# Fitting a nanobody to a strand and helix of a DUF2007 protein

The site on this DUF2007 domain-containing protein from Christensenella poses a mixed chemical problem. A strand presents backbone groups and side chains of both charges, while a neighbouring helix mixes nonpolar surface with an arginine. The binder, a nanobody, has to accommodate both. All structures and binding outcomes here are computed, and none has been tested by experiment.

Target sequence: MIPCRRQEILKTPSVQKFSEVKNFLASKQILCDYSIDYRCHTGKCGEMRHLYVRDADYTRACEALRVILGAG

Starting nanobody: QVQLQESGGGLVQAGGSLRLSCAASGSISSIFLMGWYRQAPGKQRELVAHSVTGYPPNYADSVKGRFTISRDNAKNTVYLQMNSLKPEDTAVYYCNAIIRDSRGVLTEYWGQGTQVTVSS

In silico complex, binder last:
Amino acid sequence: MIPCRRQEILKTPSVQKFSEVKNFLASKQILCDYSIDYRCHTGKCGEMRHLYVRDADYTRACEALRVILGAG
Amino acid sequence: QVQLQESGGGLVQAGGSLRLSCAASGSISSIFLMGWYRQAPGKQRELVAHSVTGYPPNYADSVKGRFTISRDNAKNTVYLQMNSLKPEDTAVYYCNAIIRDSRGVLTEYWGQGTQVTVSS
């Protein structure tokens, strides 16, 4: 039996964009998971937020991303 | 990774025109969108225009009819033609891109910004 896997769909340094997308996916009943990657490059430090969905939700999540990111 | 490089900003008199360019370079599989945001001192960053692959462009109401976004897909470059500039258009303009990698992951990138100053 293959264990349930998750799929990364978005990486963003923007807290605002991350929250907007995550909230929109939640409104479509798409379960989200996330991680935060902390990186310093050339003396500048920042956070990169990674958003994941389950494989079964990937296609729905991609369509939702087109709506929230493209249509405004 | 992907780097965004803006150019074309500067000082211009009201009623004048500027053309901004933003070239994306690096490991680019496909572009989901490219666009422009701006941030004036003391204000939040706001959307100016989006060019979403496969869709008509989208503009903020405050710039409709004055600004035109276009892309050169062969060069992975987006342009913003700014006409009839007003002092309220004064801001740092940021290039924004969301790029799909070979695994289908969307990654959002930002340029460093280019200053546009419109004098009366």

Numbering is sequential along each chain and follows no antibody scheme. Every change is made in the binder, on the parent sequence, meaning the best design so far.

At the start, the binder's CDR3 pairs with the target strand through backbone hydrogen bonds from L106 and E108. Binder F32, V52 and I98 lie against the target helix around R66, L69 and G70.

## Side chains around the strand and helix

When it comes to Y55S with V105I, predicted binding gets worse. In the parent sequence, Y55 in CDR2 only grazes target R66, and V105 in CDR3 rests against target E8 and K11. The design has no reliably placed complex, so the loss of the ring cannot be separated from the added bulk at 105.

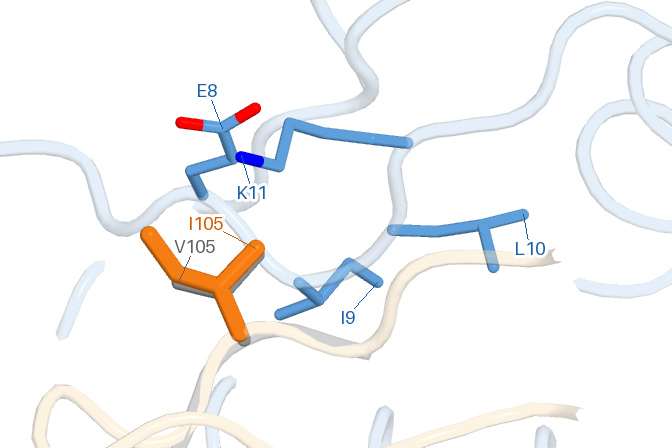
V105I near target E8, I9, L10 and K11, with the old side chain in gray, the new one in orange and target residues in blue. The close-ups each come from a single predicted structure, whose polar contacts are dashed; the discussion ignores those that don't recur across predictions.

Here V105E alone lowers predicted binding sharply, and no clear binding mode emerges. A carboxylate replaces the valine that lies against target E8 and K11. Repulsion from E8 may outweigh any attraction to K11.

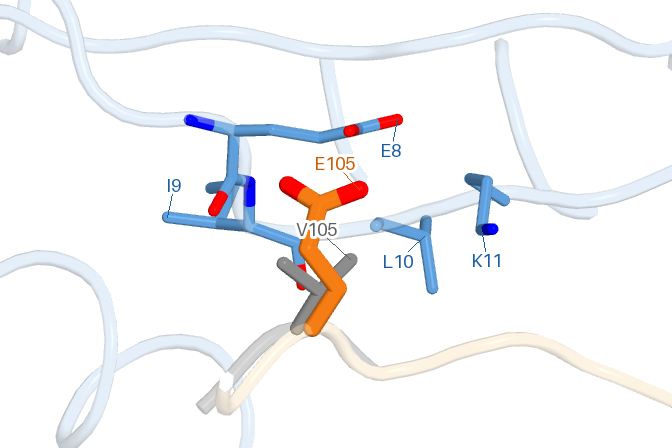
V105E laid onto the earlier design's pose, beside target E8, I9, L10 and K11.

Introduced into the parent sequence, N58F greatly loosens predicted binding. This CDR2 asparagine only brushes target A71, and the design cannot be placed with confidence. So light a contact does not explain the loss, although a large ring could crowd the target's tail.

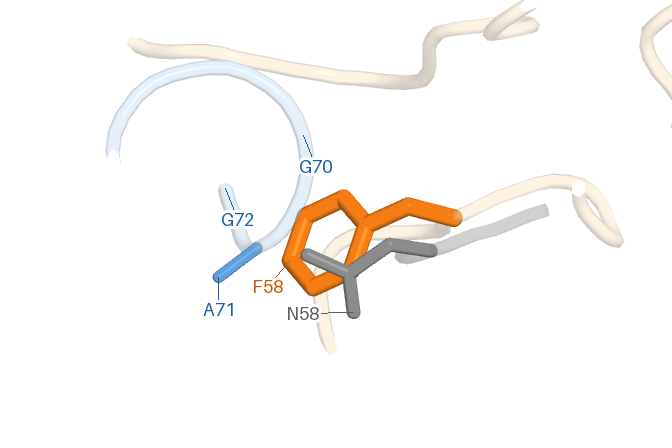
N58F near target G70, A71 and G72.

With R100K and T107A together, predicted binding gets worse. In CDR3, R100 sits near the like charge of target R66, and T107 leans on target K11. Lysine keeps that charge, while alanine offers K11 less surface. The resulting pose is uncertain, and neither change can be singled out. The starting nanobody remains the parent sequence.

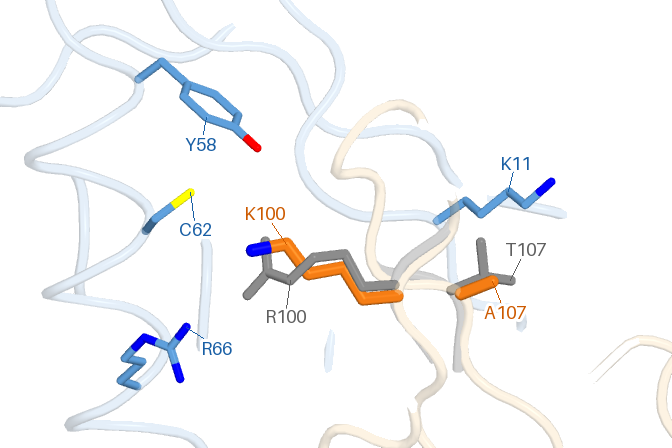
R100K and T107A with target K11, Y58, C62 and R66.

## The helix face

Here V52A raises predicted binding, and the design becomes the parent sequence. Alanine keeps the valine's contact with target G70. Binder F32 and Y55 now also reach G70, and H50 hydrogen-bonds to its backbone. Glycine has no side chain, so a smaller partner in CDR2 probably lets the surrounding residues settle closer to the helix.

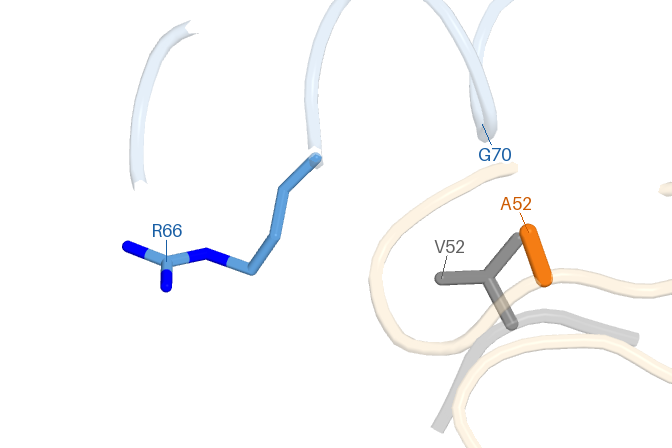
V52A with target R66 and G70.

Built into this parent sequence, L106V greatly loosens predicted binding and leaves no dependable pose. L106 pairs its backbone with target I9 and K11 while its side chain touches target L65, linking strand and helix. Valine may be too short to span that distance.

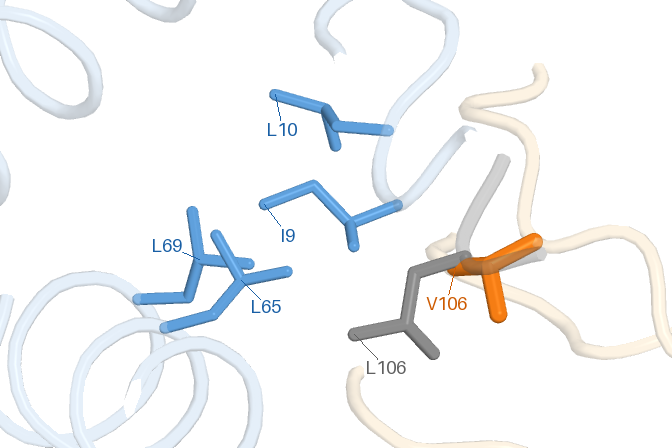
L106V laid onto the earlier design's pose, among target I9, L10, L65 and L69.

When it comes to G104N with L106I, predicted binding gets much worse, and the complex is not clearly defined. G104 in CDR3 only skims target Y58, but asparagine may restrict the loop's turn. Isoleucine, like valine, branches next to the backbone and may fit against target L65 less well than leucine. Either change could be responsible.

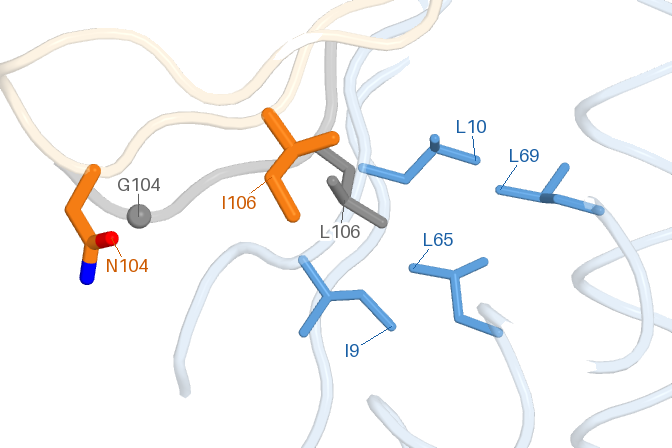
L106I and G104N laid onto the earlier design's pose, with target I9, L10, L65 and L69.

Here Y55P lowers predicted binding sharply, with no trustworthy placement on the target. In the parent sequence, the tyrosine now covers target G70 and A71. Proline removes that broad ring and constrains the backbone, which may distort CDR2.

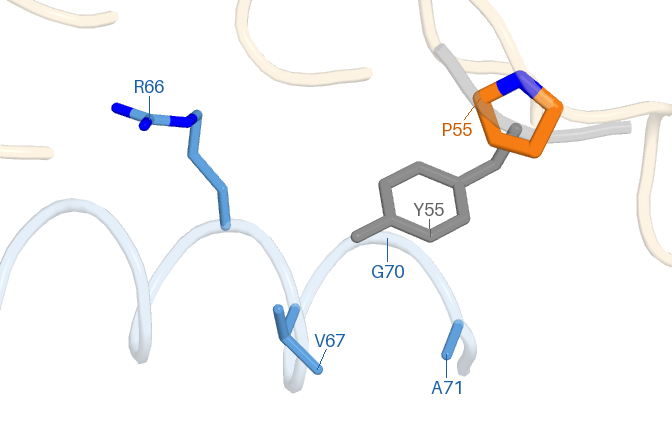
Y55P laid onto the earlier design's pose, near target R66, V67, G70 and A71.

## CDR3 along the target strand

Made together in the parent sequence, V105T and E108D tighten predicted binding, and both are carried forward. Threonine keeps valine's contacts with target E8, L10 and K11, and adds hydrogen bonding to E8, including its backbone. The shorter aspartate retains glutamate's backbone pairing with target K11, hydrogen bond to T12 and salt bridge with K17, and also touches P13. Binder N96 gains a hydrogen bond to target K17. Both changes look chemically suitable, but their contributions are not separated.

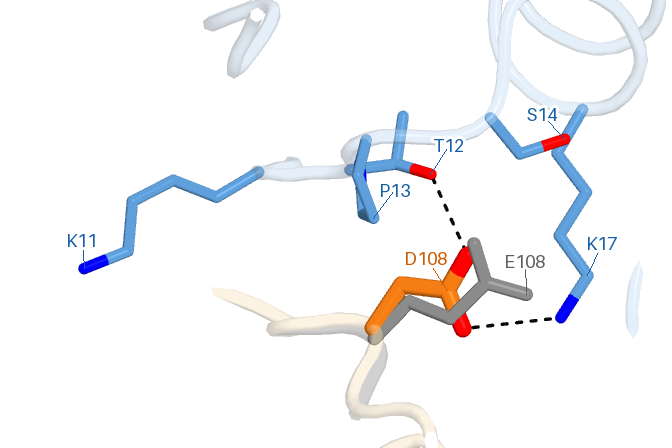
E108D with target K11, T12, P13, S14 and K17.

With L106F, predicted binding gets much better, and this design becomes the parent sequence. Backbone pairing with target I9 and K11 persists, while the ring extends the side-chain contact from target L65 to C62 and R66. Binder R100 and the G104 backbone gain hydrogen bonds to target Y58, and the R103 backbone gains one to target Q7. Phenylalanine seems to fill a space that leucine only partly occupies, helping to seat the whole loop.

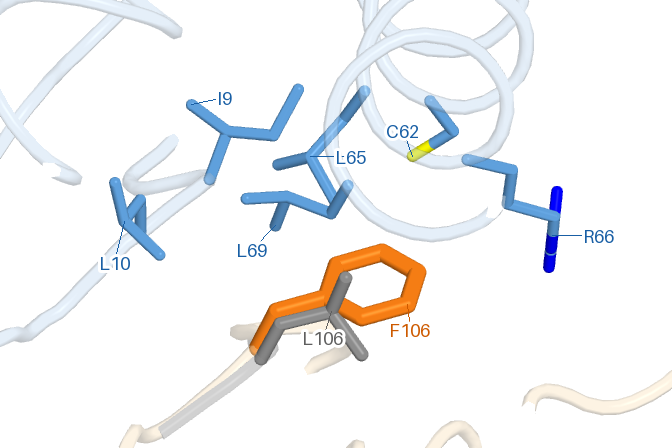
L106F among target I9, L10, C62, L65, R66 and L69.

Here R100P with R103H lowers predicted binding. Proline ends the close approach to positively charged target R66, but forfeits the hydrogen bond to target Y58. H103 loses the backbone bond to target Q7 and only grazes Y58. Binder G104 and T105 also lose hydrogen bonds, and Y55 leaves target R66. New polar contacts from binder H50, N58 and D101 apparently do not compensate for a rearranged CDR3.

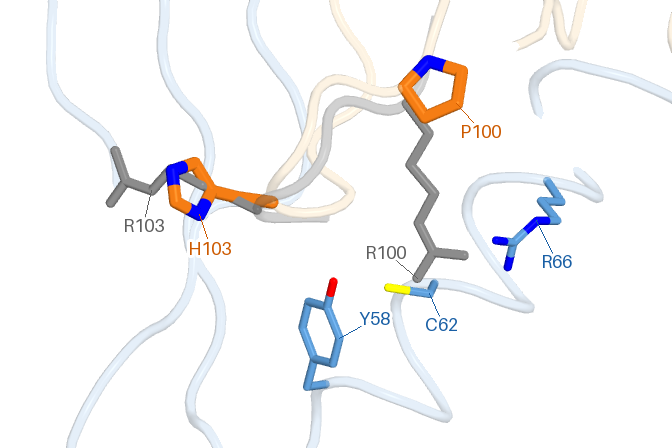
R100P and R103H with target Y58, C62 and R66.

Placed in the parent sequence, D108R greatly loosens predicted binding, and no convincing complex forms in the model. The aspartate hydrogen-bonds to target T12 and forms a salt bridge with K17. Arginine puts a long, positive side chain beside that lysine, probably turning attraction into repulsion.

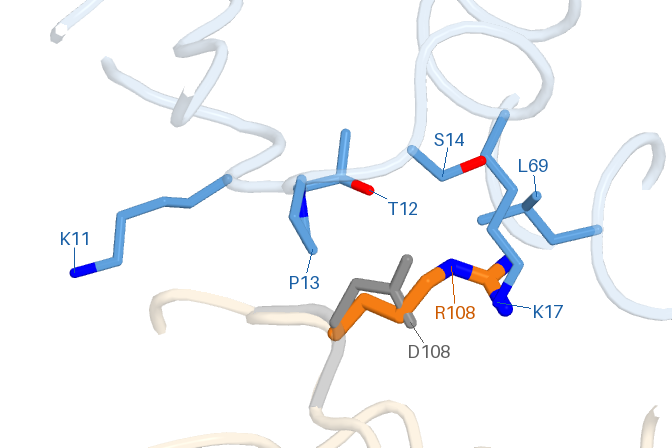
D108R laid onto the earlier design's pose, with target K11, T12, P13, S14, K17 and L69.

## The rim of the interface

When it comes to Y55S with R100K, predicted binding gets worse. Serine gives up the tyrosine's contacts with target R66, G70 and A71. Lysine stays near the like charge of R66 but lacks arginine's hydrogen bond to target Y58. Binder A52 also loses target G70, F106 loses R66, and R103 approaches the like charge of K11. Either change may contribute.

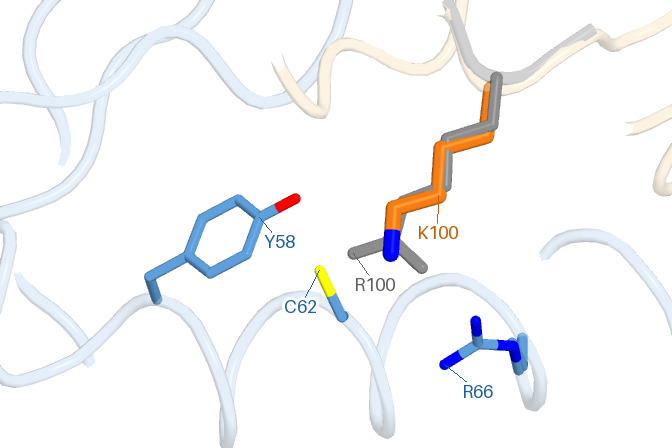
R100K with target Y58, C62 and R66.

Here R103H alone keeps predicted binding about steady and is not carried forward. The hydrogen bond to target Q7 comes from the binder's backbone, and histidine retains it. This suggests that proline at 100 is the main cause of the loss in the earlier paired design.

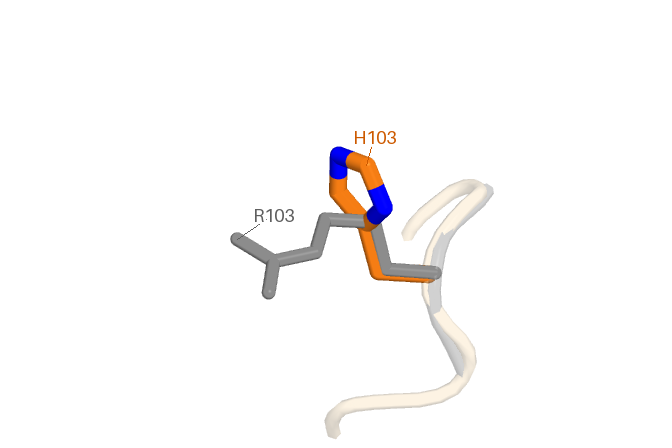
R103H, with no target residue close enough to be drawn.

Introduced into the parent sequence, N58S roughly preserves predicted binding and is not kept. The asparagine rests on target G72, whereas serine only just reaches it. That contact appears to matter little, and the position accepts a small polar residue better than it does phenylalanine on the starting nanobody.

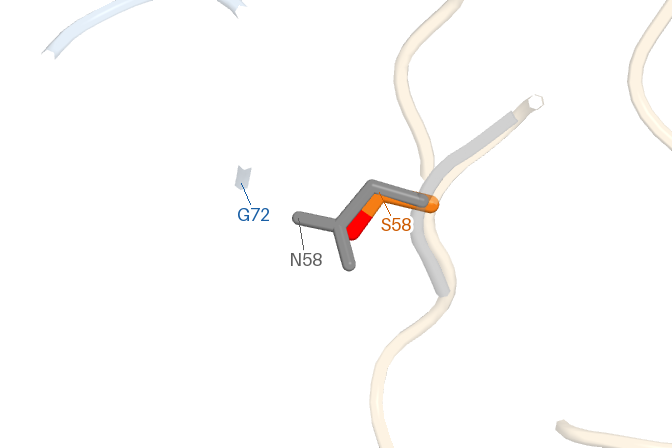
N58S beside target G72.

With H50N, predicted binding stays about where it is, and the parent sequence stands. This CDR2 position loses its hydrogen bond to the backbone of target G70 and only brushes L69. Binder N58 takes over the bond to G70, while I98 reaches target K17 and R103 forms a salt bridge with target E8. These gains may offset the loss.

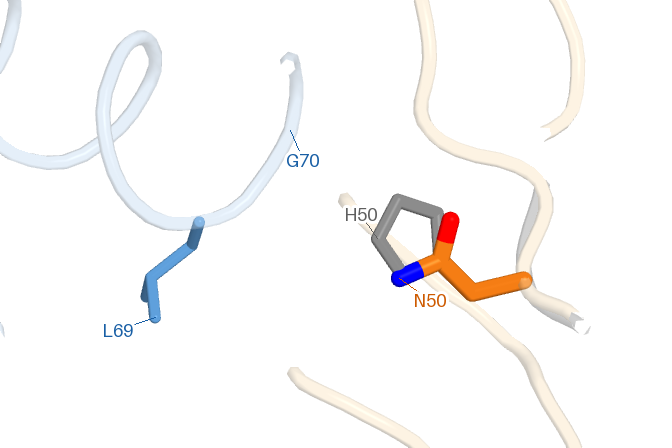
H50N near target L69 and G70.

Here Y55F keeps predicted binding about steady and is not adopted. Phenylalanine maintains the contacts with target R66, G70 and A71 and adds V67. The ring therefore appears to do the work, with little need for the hydroxyl.

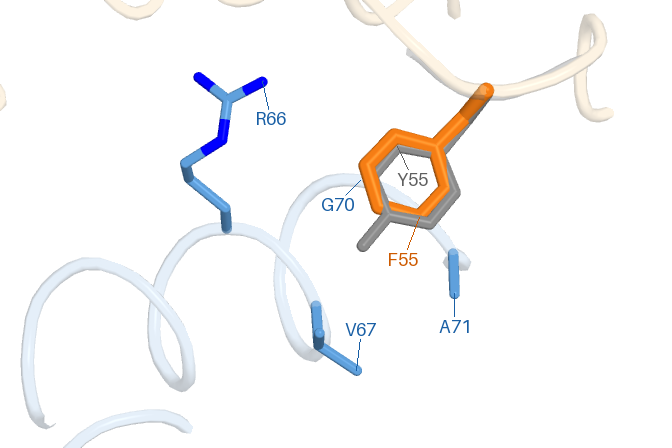
Y55F against target R66, V67, G70 and A71.

## The whole interface

The best design carries V52A, V105T, L106F and E108D. It is predicted to bind much better than the starting nanobody, and its interface is modelled with confidence.

Final nanobody: QVQLQESGGGLVQAGGSLRLSCAASGSISSIFLMGWYRQAPGKQRELVAHSATGYPPNYADSVKGRFTISRDNAKNTVYLQMNSLKPEDTAVYYCNAIIRDSRGTFTDYWGQGTQVTVSS

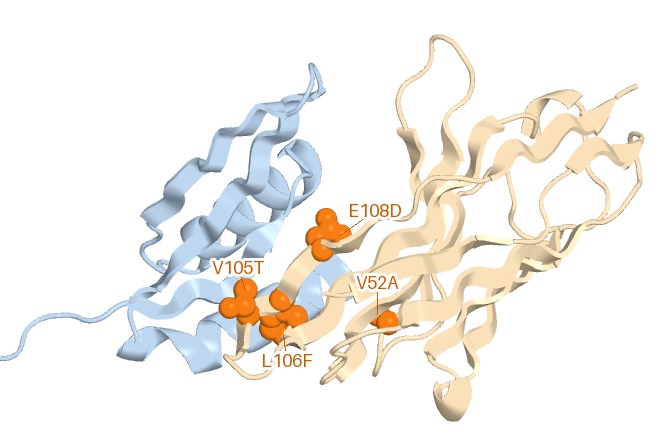
The final complex, with the target in pale blue, the binder in pale orange and side chains that differ from the start as orange spheres.

## What this target wants from a binder

The predictions favor a CDR3 that pairs with the target backbone at I9 and K11 and anchors an aromatic ring at binder position 106 against target C62, L65 and R66. Around that anchor, they favor an acid at 108 facing target K17 and, with less certainty, threonine at 105 beside target E8. Arginine at 100 appears worth keeping for its bond to target Y58, despite the nearby R66.

At the end of the helix, the predictions favor a small residue at binder position 52 against target G70, with tyrosine or phenylalanine at 55. Binder positions 50, 58 and 103 tolerate the polar replacements tried. The predictions disfavor valine and possibly isoleucine at 106, glutamate at 105, arginine at 108, a bulky ring at 58, and proline at 55 and probably at 100.